# Fitting an antibody to a bacterial monooxygenase

A glutamate projects from a helix of the bacterial antibiotic biosynthesis monooxygenase targeted here, and the starting antibody Fv surrounded it with side chains from both VH and VL. Every structure and binding outcome below was computed, and none was measured.

Target sequence: MTFIVNTAWKHDSSIDWEKMQNGLNEVMSKSVPGCSVQWFEIDEHTHGSVATFPNKAAYDEMTNLRNNHRKEATDSGIKMIYEVIGHLKAEGKS

Starting Fv: VH: QVQLVQSGAEVKKPGSSVKVSCKASGYTFTSHAINWVRQAPGQGLEWMGRIFVNSGFTDYNGKFKGRVTITADKSTSTAYMELSSLRSEDTAVYYCARQEPFLFFLDYWGQGTLVTVSS VL: DIVMTQTPLSLPVTPGEPASISCRSSKSVPGYFWLLALYWYLQKPGQSPQLLIYQASVRDSGVPDRFSGSGSGTDFTLKISRVEAEDVGVYYCAQHLEPPYTFGGGTKVEIK

Co-folded model of the target and the binder:
Amino acid sequence: MTFIVNTAWKHDSSIDWEKMQNGLNEVMSKSVPGCSVQWFEIDEHTHGSVATFPNKAAYDEMTNLRNNHRKEATDSGIKMIYEVIGHLKAEGKS
Amino acid sequence: QVQLVQSGAEVKKPGSSVKVSCKASGYTFTSHAINWVRQAPGQGLEWMGRIFVNSGFTDYNGKFKGRVTITADKSTSTAYMELSSLRSEDTAVYYCARQEPFLFFLDYWGQGTLVTVSS
Amino acid sequence: DIVMTQTPLSLPVTPGEPASISCRSSKSVPGYFWLLALYWYLQKPGQSPQLLIYQASVRDSGVPDRFSGSGSGTDFTLKISRVEAEDVGVYYCAQHLEPPYTFGGGTKVEIK
């Protein structure tokens, strides 16, 4: 069952979207199968993230990598505004 | 332009200490960690530690057993690395390098500071 | 500590010919979403190291397209499709999976 993680982050500096996009698809293809991430700009210093995992076990398996990345980001002044998580229960596409 | 400018070369006696400075310019100093990497003559690169300038958090390579202290002065945009109880094997070029906060690569490096430890 | 083993240690190359450098880590460096913390640095003679490749395969800005990185898990490769005189130097792979952050032993590329 797809597991969804939605976060938002405040940056001390303006966001370099070109560097964040560069290589994203390549790295995702080498990650746990069935994962996706969308990053969106809220303003010049704030981004949001919607990440999906194929199941909660895949999310749990990456806990140490996720926590370490979040710690380094936070120590660098990229601070979480909110996190909400849950299972996908309904989806639509046009 | 991002720049990291380091203090000049030093000649030290065994048992003494050295403090190398790294002055940053061209970016918001608190938005990136500063790493210290050394290179002994004819050898490879060795990570010594880092400081996250925003939070003040530091971590160190345990190889140095508490001989290294890394600090930062936000008012002068300057990081410092102090290595104590110097030995001849500490003869090396010492680099500071800026860590990109999201992907962690070292994108800008100082020019290096040669520290020679001789009796 | 994660040991990064580079081969070869020395790589003399005829100008215009390809070069290939191997980096093997003692522990898997997994790709995780946007982060694969495997990098390549080049130190040209008399210079500081400079970032060449990040995320195992992404060229830094201004790096010529004759450089390409690849690999996953424990095995990573840097290739130069046609070596030029300006490519001379020592190439280092590096990991940022866990501290202490470690570099490979270096591969000296030189013109023969």

Numbering runs sequentially along each chain. The glutamate, target E72, formed a salt bridge with VH R50 and hydrogen bonds with VH Q99, VL H96 and VL Y101. Elsewhere, VH F102, VL F33 and VL W34 met largely hydrophobic surface. Each trial was compared with the working design, the best one so far.

## Trial 1: VH F102→N

VH F102→N was predicted to bind much more weakly. In CDR-H3, the phenylalanine had packed against target M20, W39 and H69. Asparagine kept only the backbone hydrogen bond to H69, probably because a small, polar amide cannot replace a ring among sulfur-containing and aromatic neighbors.

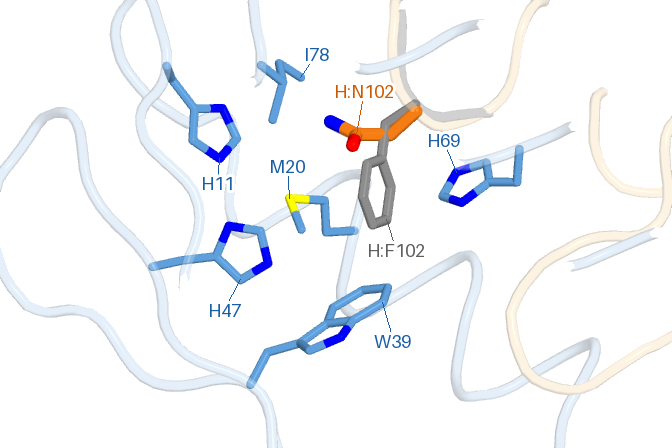
VH F102→N near target M20, W39 and H69, with the old side chain in gray, the new one in orange and target residues in blue. Throughout, dashed lines are the polar contacts of just the one model drawn; a bond that most other predictions lack is treated as absent in the text.

## Trial 2: VL H96→G

Predicted affinity was far lower with VL H96→G. This CDR-L3 histidine had both hydrogen-bonded to target E72 and leaned against it, whereas glycine made no lasting contact. Removing the side chain may have left the carboxylate short of a partner and the loop less firm.

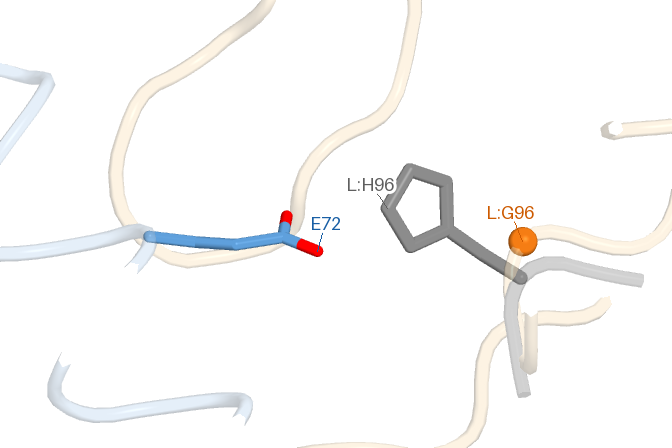
VL H96→G beside target E72.

## Trial 3: VH N54→Y + VL Y32→G

VH N54→Y + VL Y32→G gave a predicted gain and became the working design. In CDR-H2, tyrosine traded asparagine's hydrogen bonds to target D12 and K79 for broader packing across D12, D75, S76, G77 and K79.

In CDR-L1, glycine gave up the tyrosine's packing on target M62, L65 and R66, merely grazing L65. Its neighbor VL F33 now reached target V37 and M62. Extra room for that ring may have helped, but neither substitution was tested alone.

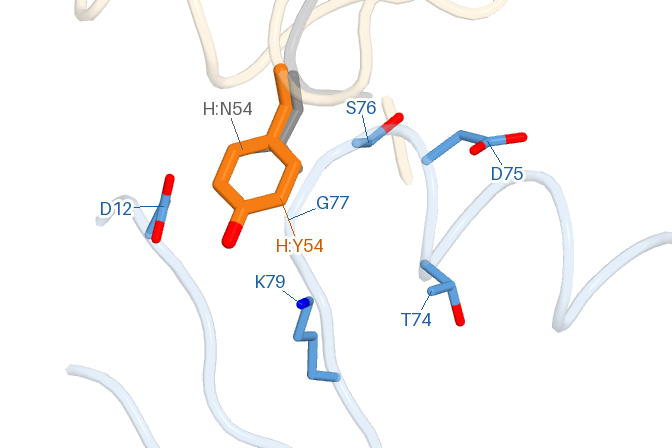
VH N54→Y with target D12, D75, S76, G77 and K79.

## Trial 4: VL Y54→K

The calculation strongly disfavored VL Y54→K. This CDR-L2 tyrosine had only brushed target K19 and N22, and the variant produced no reliable binding pose. A positive charge near K19 could be repulsive, though such light contacts explain little.

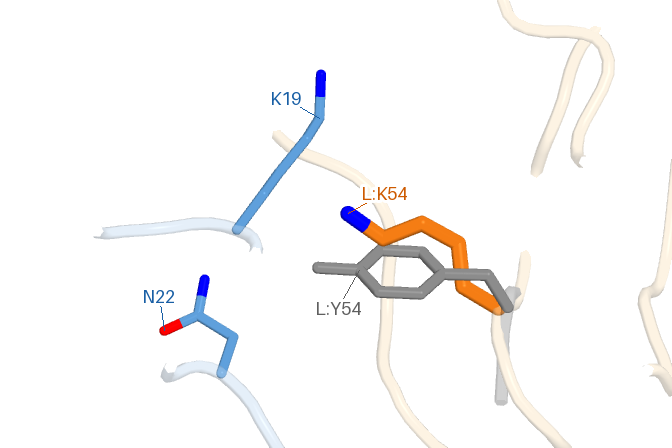
VL Y54→K, laid onto the earlier pose, near target K19 and N22.

## Trial 5: VH F52→Y + VH F105→I

A large predicted loss followed VH F52→Y + VH F105→I. VH F52 in CDR-H2 had rested on target E72 and D75, and VH F105 in CDR-H3 on target K19. The complex could no longer be placed with confidence, leaving open whether the added hydroxyl, the lost ring or both were responsible.

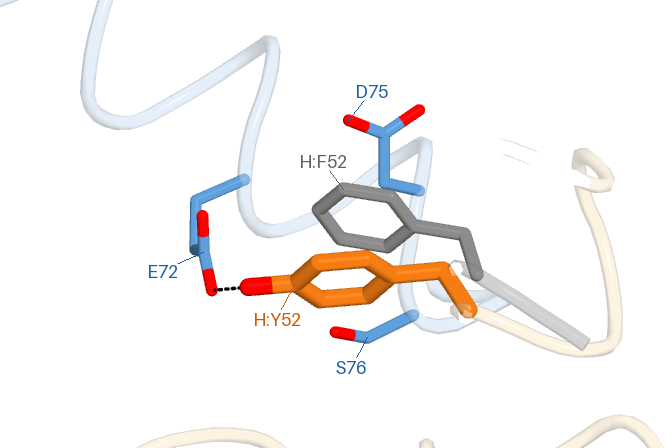
VH F52→Y beside target E72, D75 and S76.

## Trial 6: VL Y54→Q

With VL Y54→Q, predicted affinity was again much lower and the pose uncertain. Glutamine is neutral, so repulsion from target K19 cannot account for both replacements here. The tyrosine ring may instead support the surrounding antibody loops, a role its faint target contacts would not reveal.

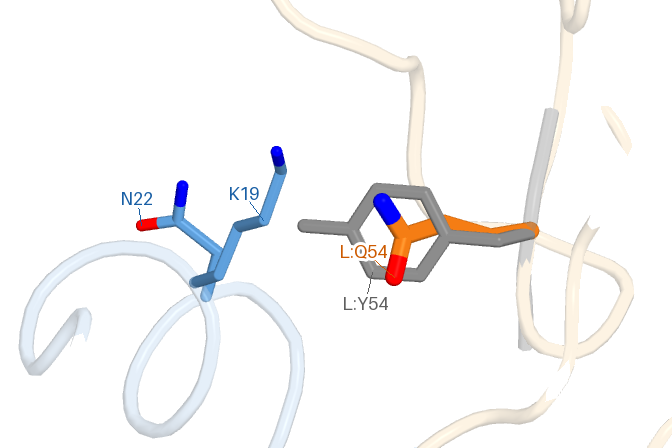
VL Y54→Q, laid onto the earlier pose, near target K19 and N22.

## Trial 7: VH Y54→G + VL W34→G

The predicted effect of VH Y54→G + VL W34→G was strongly negative. VH position 54 lost its packing on target D12, D75, S76, G77 and K79. In the VL framework, tryptophan had packed on target W39, while glycine only skimmed that residue and L24, V27, M28 and V37. Either missing ring could have left a costly gap.

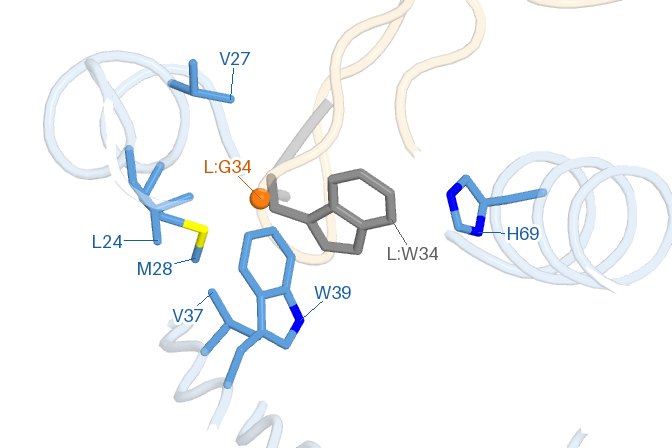
VL W34→G amid target L24, V27, M28, V37 and W39.

## Trial 8: VL S57→P

VL S57→P was predicted to bind far more weakly, with no dependable pose. The framework serine had hydrogen-bonded to target E26. Proline has neither a hydroxyl nor a backbone NH to donate, and its rigid ring may also have distorted the local backbone.

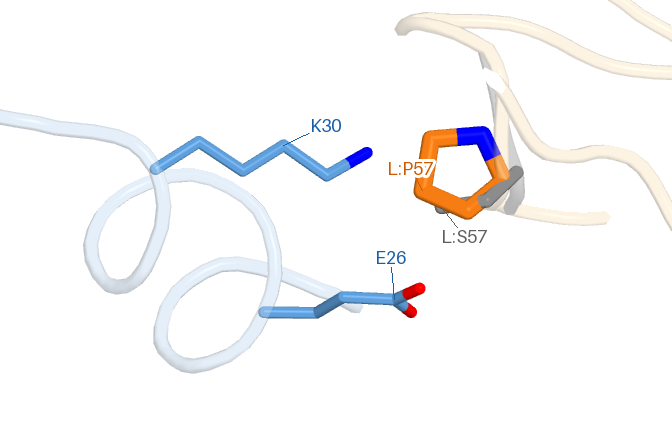
VL S57→P, laid onto the earlier pose, near target E26 and K30.

## Trial 9: VH Q99→H

VH Q99→H brought a large predicted loss. The CDR-H3 glutamine had hydrogen-bonded to target E72, which histidine scarcely reached, and VL H96 also stopped packing on E72. A new salt bridge between VL D60 and target K19 did not compensate. The stiffer ring probably could not aim a donor at the glutamate.

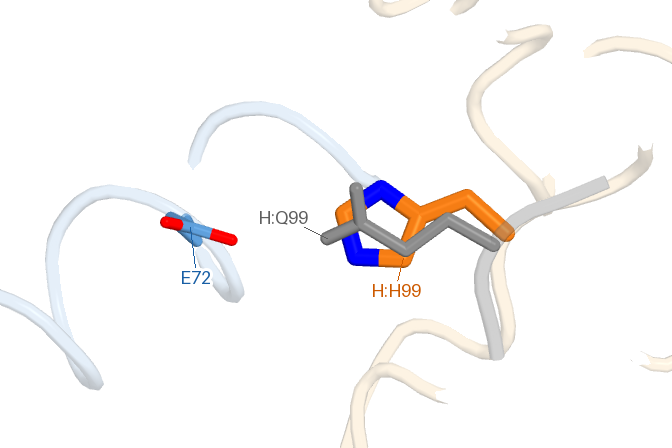
VH Q99→H beside target E72.

## Trial 10: VH F52→V

Predicted affinity was far lower for VH F52→V, and no trustworthy pose emerged. Valine is hydrophobic but probably too short to cover target E72 and D75 as phenylalanine had. Even charged residues have carbon stems on which a flat ring can rest.

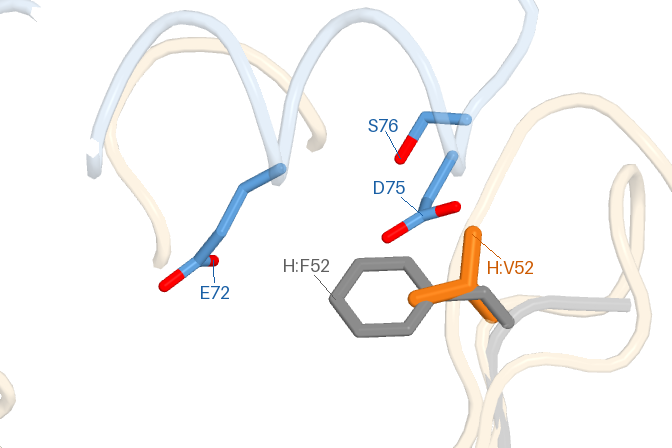
VH F52→V, laid onto the earlier pose, near target E72, D75 and S76.

## Trial 11: VL H96→F + VL P99→F

The pair VL H96→F + VL P99→F was heavily disfavored by the calculation and left the pose unresolved. Phenylalanine cannot supply histidine's hydrogen bond to target E72, a deficit shared with the earlier glycine. The proline had no stable target contact, but replacing it may have reshaped CDR-L3.

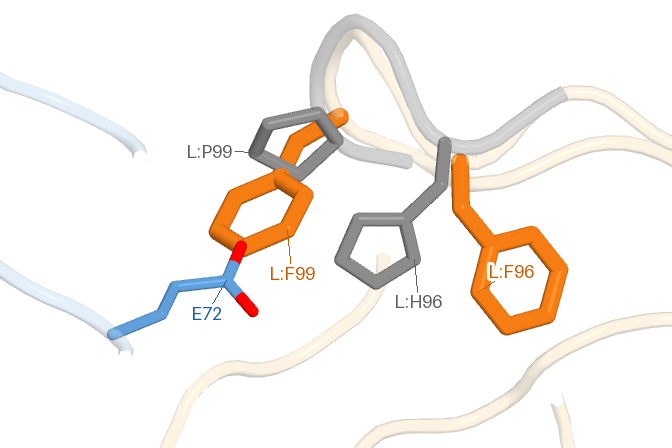
VL H96→F + VL P99→F, laid onto the earlier pose, near target E72.

## Trial 12: VH Q99→R

VH Q99→R was predicted to bind more tightly and joined the working design. Glutamine's hydrogen bond to target E72 became a salt bridge. Arginine's reach and positive charge likely suited the carboxylate better than either glutamine or histidine.

The surroundings shifted too. VH F102 gained packing on target I15, and VH L103 on M20, while VL H96 lost its hydrogen bond to E72 and VH P101 its packing on I78.

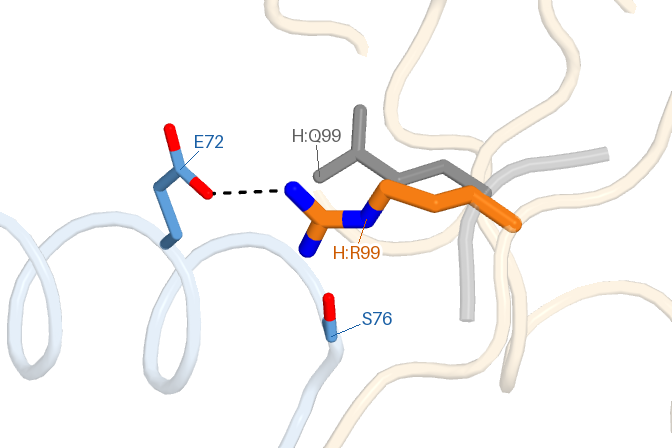
VH Q99→R with target E72 and S76.

## Trial 13: VH S55→E + VH L103→W

VH S55→E + VH L103→W had a strongly negative predicted effect. The CDR-H2 serine had held target D75 through packing and hydrogen bonds, including one between backbones. Glutamate exchanged all this for a salt bridge to target K79.

In CDR-H3, leucine had packed on target K19 and M20. Tryptophan spread across M20, G23, V27 and W39 and hydrogen-bonded to the K19 backbone. Losing the hold on D75 may have outweighed these additions, or the larger ring may itself have fitted poorly.

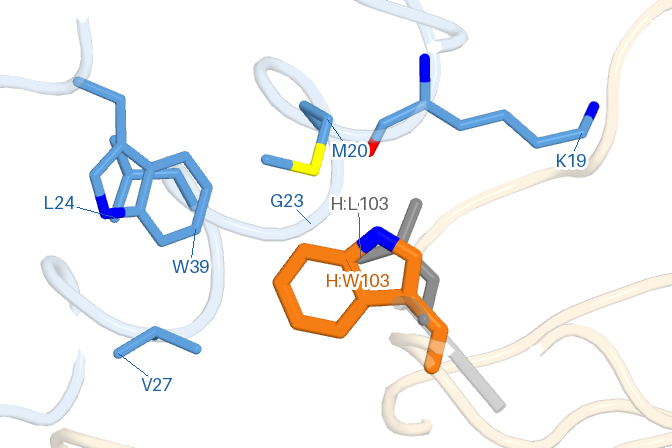
VH L103→W among target K19, M20, G23, V27 and W39.

## Trial 14: VL F33→Y

Predicted affinity was much lower with VL F33→Y. The CDR-L1 phenylalanine had nestled among target M28, C35, S36, V37, A51, F53 and M62. Tyrosine lost contact with M28, C35 and S36 and formed no hydrogen bond in return. This suggests a snug, mostly nonpolar pocket with little tolerance for a hydroxyl.

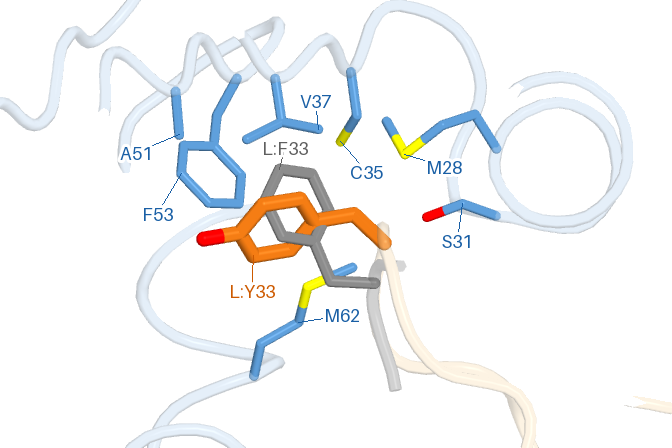
VL F33→Y amid target M28, C35, V37, A51, F53 and M62.

## Trial 15: VL L36→Y + VL D60→T

The framework pair VL L36→Y + VL D60→T produced a steep predicted loss and no credible pose. Leucine had lightly touched target V27 and K30, while aspartate had formed a salt bridge with target K19. Threonine lacks that charge, and tyrosine may have crowded the helix, but their effects could not be separated.

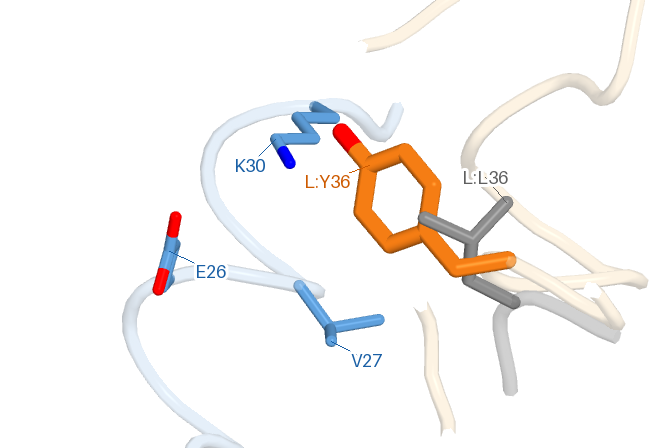
VL L36→Y, laid onto the earlier pose, near target E26, V27 and K30.

## Trial 16: VH Y54→V + VH F104→Y

The calculation strongly disfavored VH Y54→V + VH F104→Y. Valine kept contact with target S76 and G77 but lost tyrosine's packing on D75 and K79 and its hydrogen bond to K79. In CDR-H3, the new tyrosine hydrogen-bonded to target H69 and E72 but gave up phenylalanine's packing on E72. The result fits a preference for a large side chain at VH 54, without isolating it.

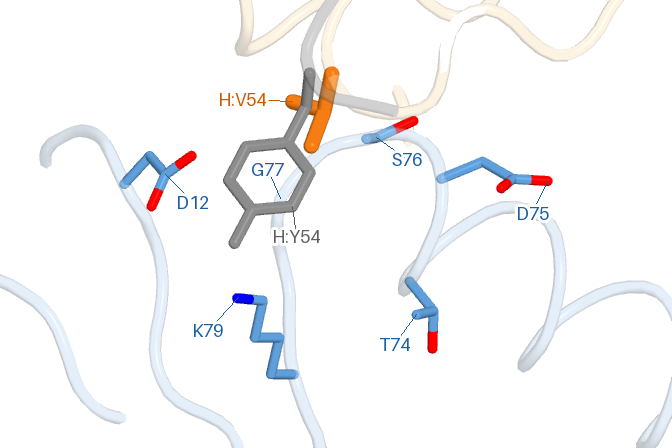
VH Y54→V with target D75, S76, G77 and K79.

## Trial 17: VH R99→K + VL L97→F

VH R99→K + VL L97→F was predicted to bind much more weakly, and its pose was uncertain. Lysine keeps the charge but lacks the broad, flat group with which arginine had engaged target E72. The CDR-L3 leucine had only grazed target L65, and a bulkier ring there could equally have caused the loss.

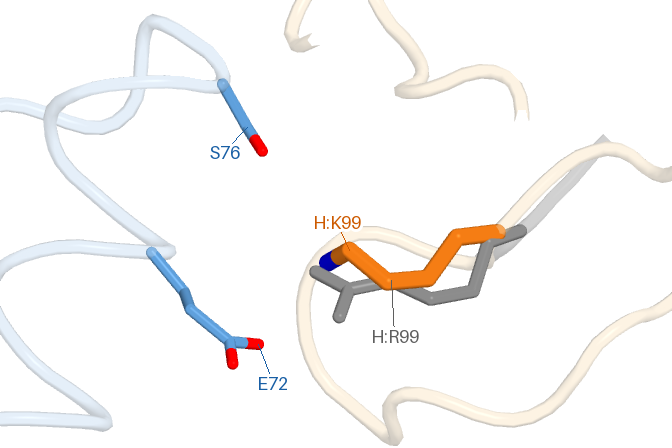
VH R99→K, laid onto the earlier pose, near target E72 and S76.

## What the target wants

The best design overall came from trial 12 and carried VH N54→Y + VL Y32→G + VH Q99→R. Its predicted affinity was far higher than at the start, and its interface was modelled with confidence.

Final Fv: VH: QVQLVQSGAEVKKPGSSVKVSCKASGYTFTSHAINWVRQAPGQGLEWMGRIFVYSGFTDYNGKFKGRVTITADKSTSTAYMELSSLRSEDTAVYYCARREPFLFFLDYWGQGTLVTVSS VL: DIVMTQTPLSLPVTPGEPASISCRSSKSVPGGFWLLALYWYLQKPGQSPQLLIYQASVRDSGVPDRFSGSGSGTDFTLKISRVEAEDVGVYYCAQHLEPPYTFGGGTKVEIK

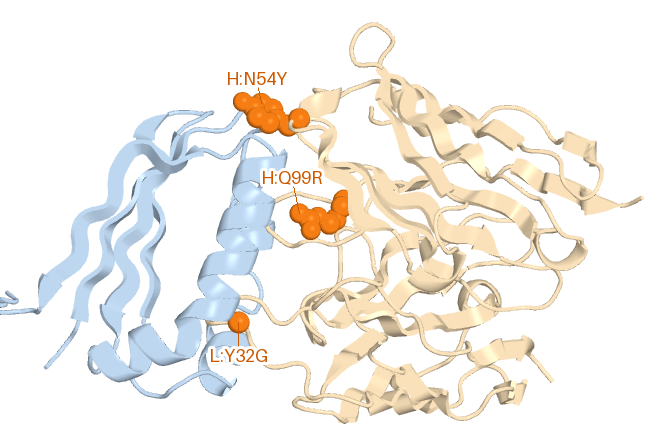
The final complex, with the target in pale blue, the binder in pale orange and side chains that differ from the start as orange spheres.

The predictions favor positive charge at target E72, supplied by VH R50 and R99, with VL H96 retained nearby. They favor phenylalanine at VL 33 for the pocket around target M28, V37 and F53, at VH 102 against target M20, and at VH 52 over target E72 and D75.

With less certainty, since the substitutions were paired, they favor tyrosine at VH 54 across target D75 to K79 together with glycine at VL 32, serine at VH 55 for target D75, and tryptophan at VL 34 against target W39. At the rim, VL Y54 and S57 appear worth keeping, as may VL D60 opposite target K19.

The calculations argue against shrinking the contact rings, adding a hydroxyl at VL 33, or placing histidine at VH 99 or proline at VL 57. A new hydrogen bond or salt bridge was no guarantee of a predicted gain when existing packing was lost along the way.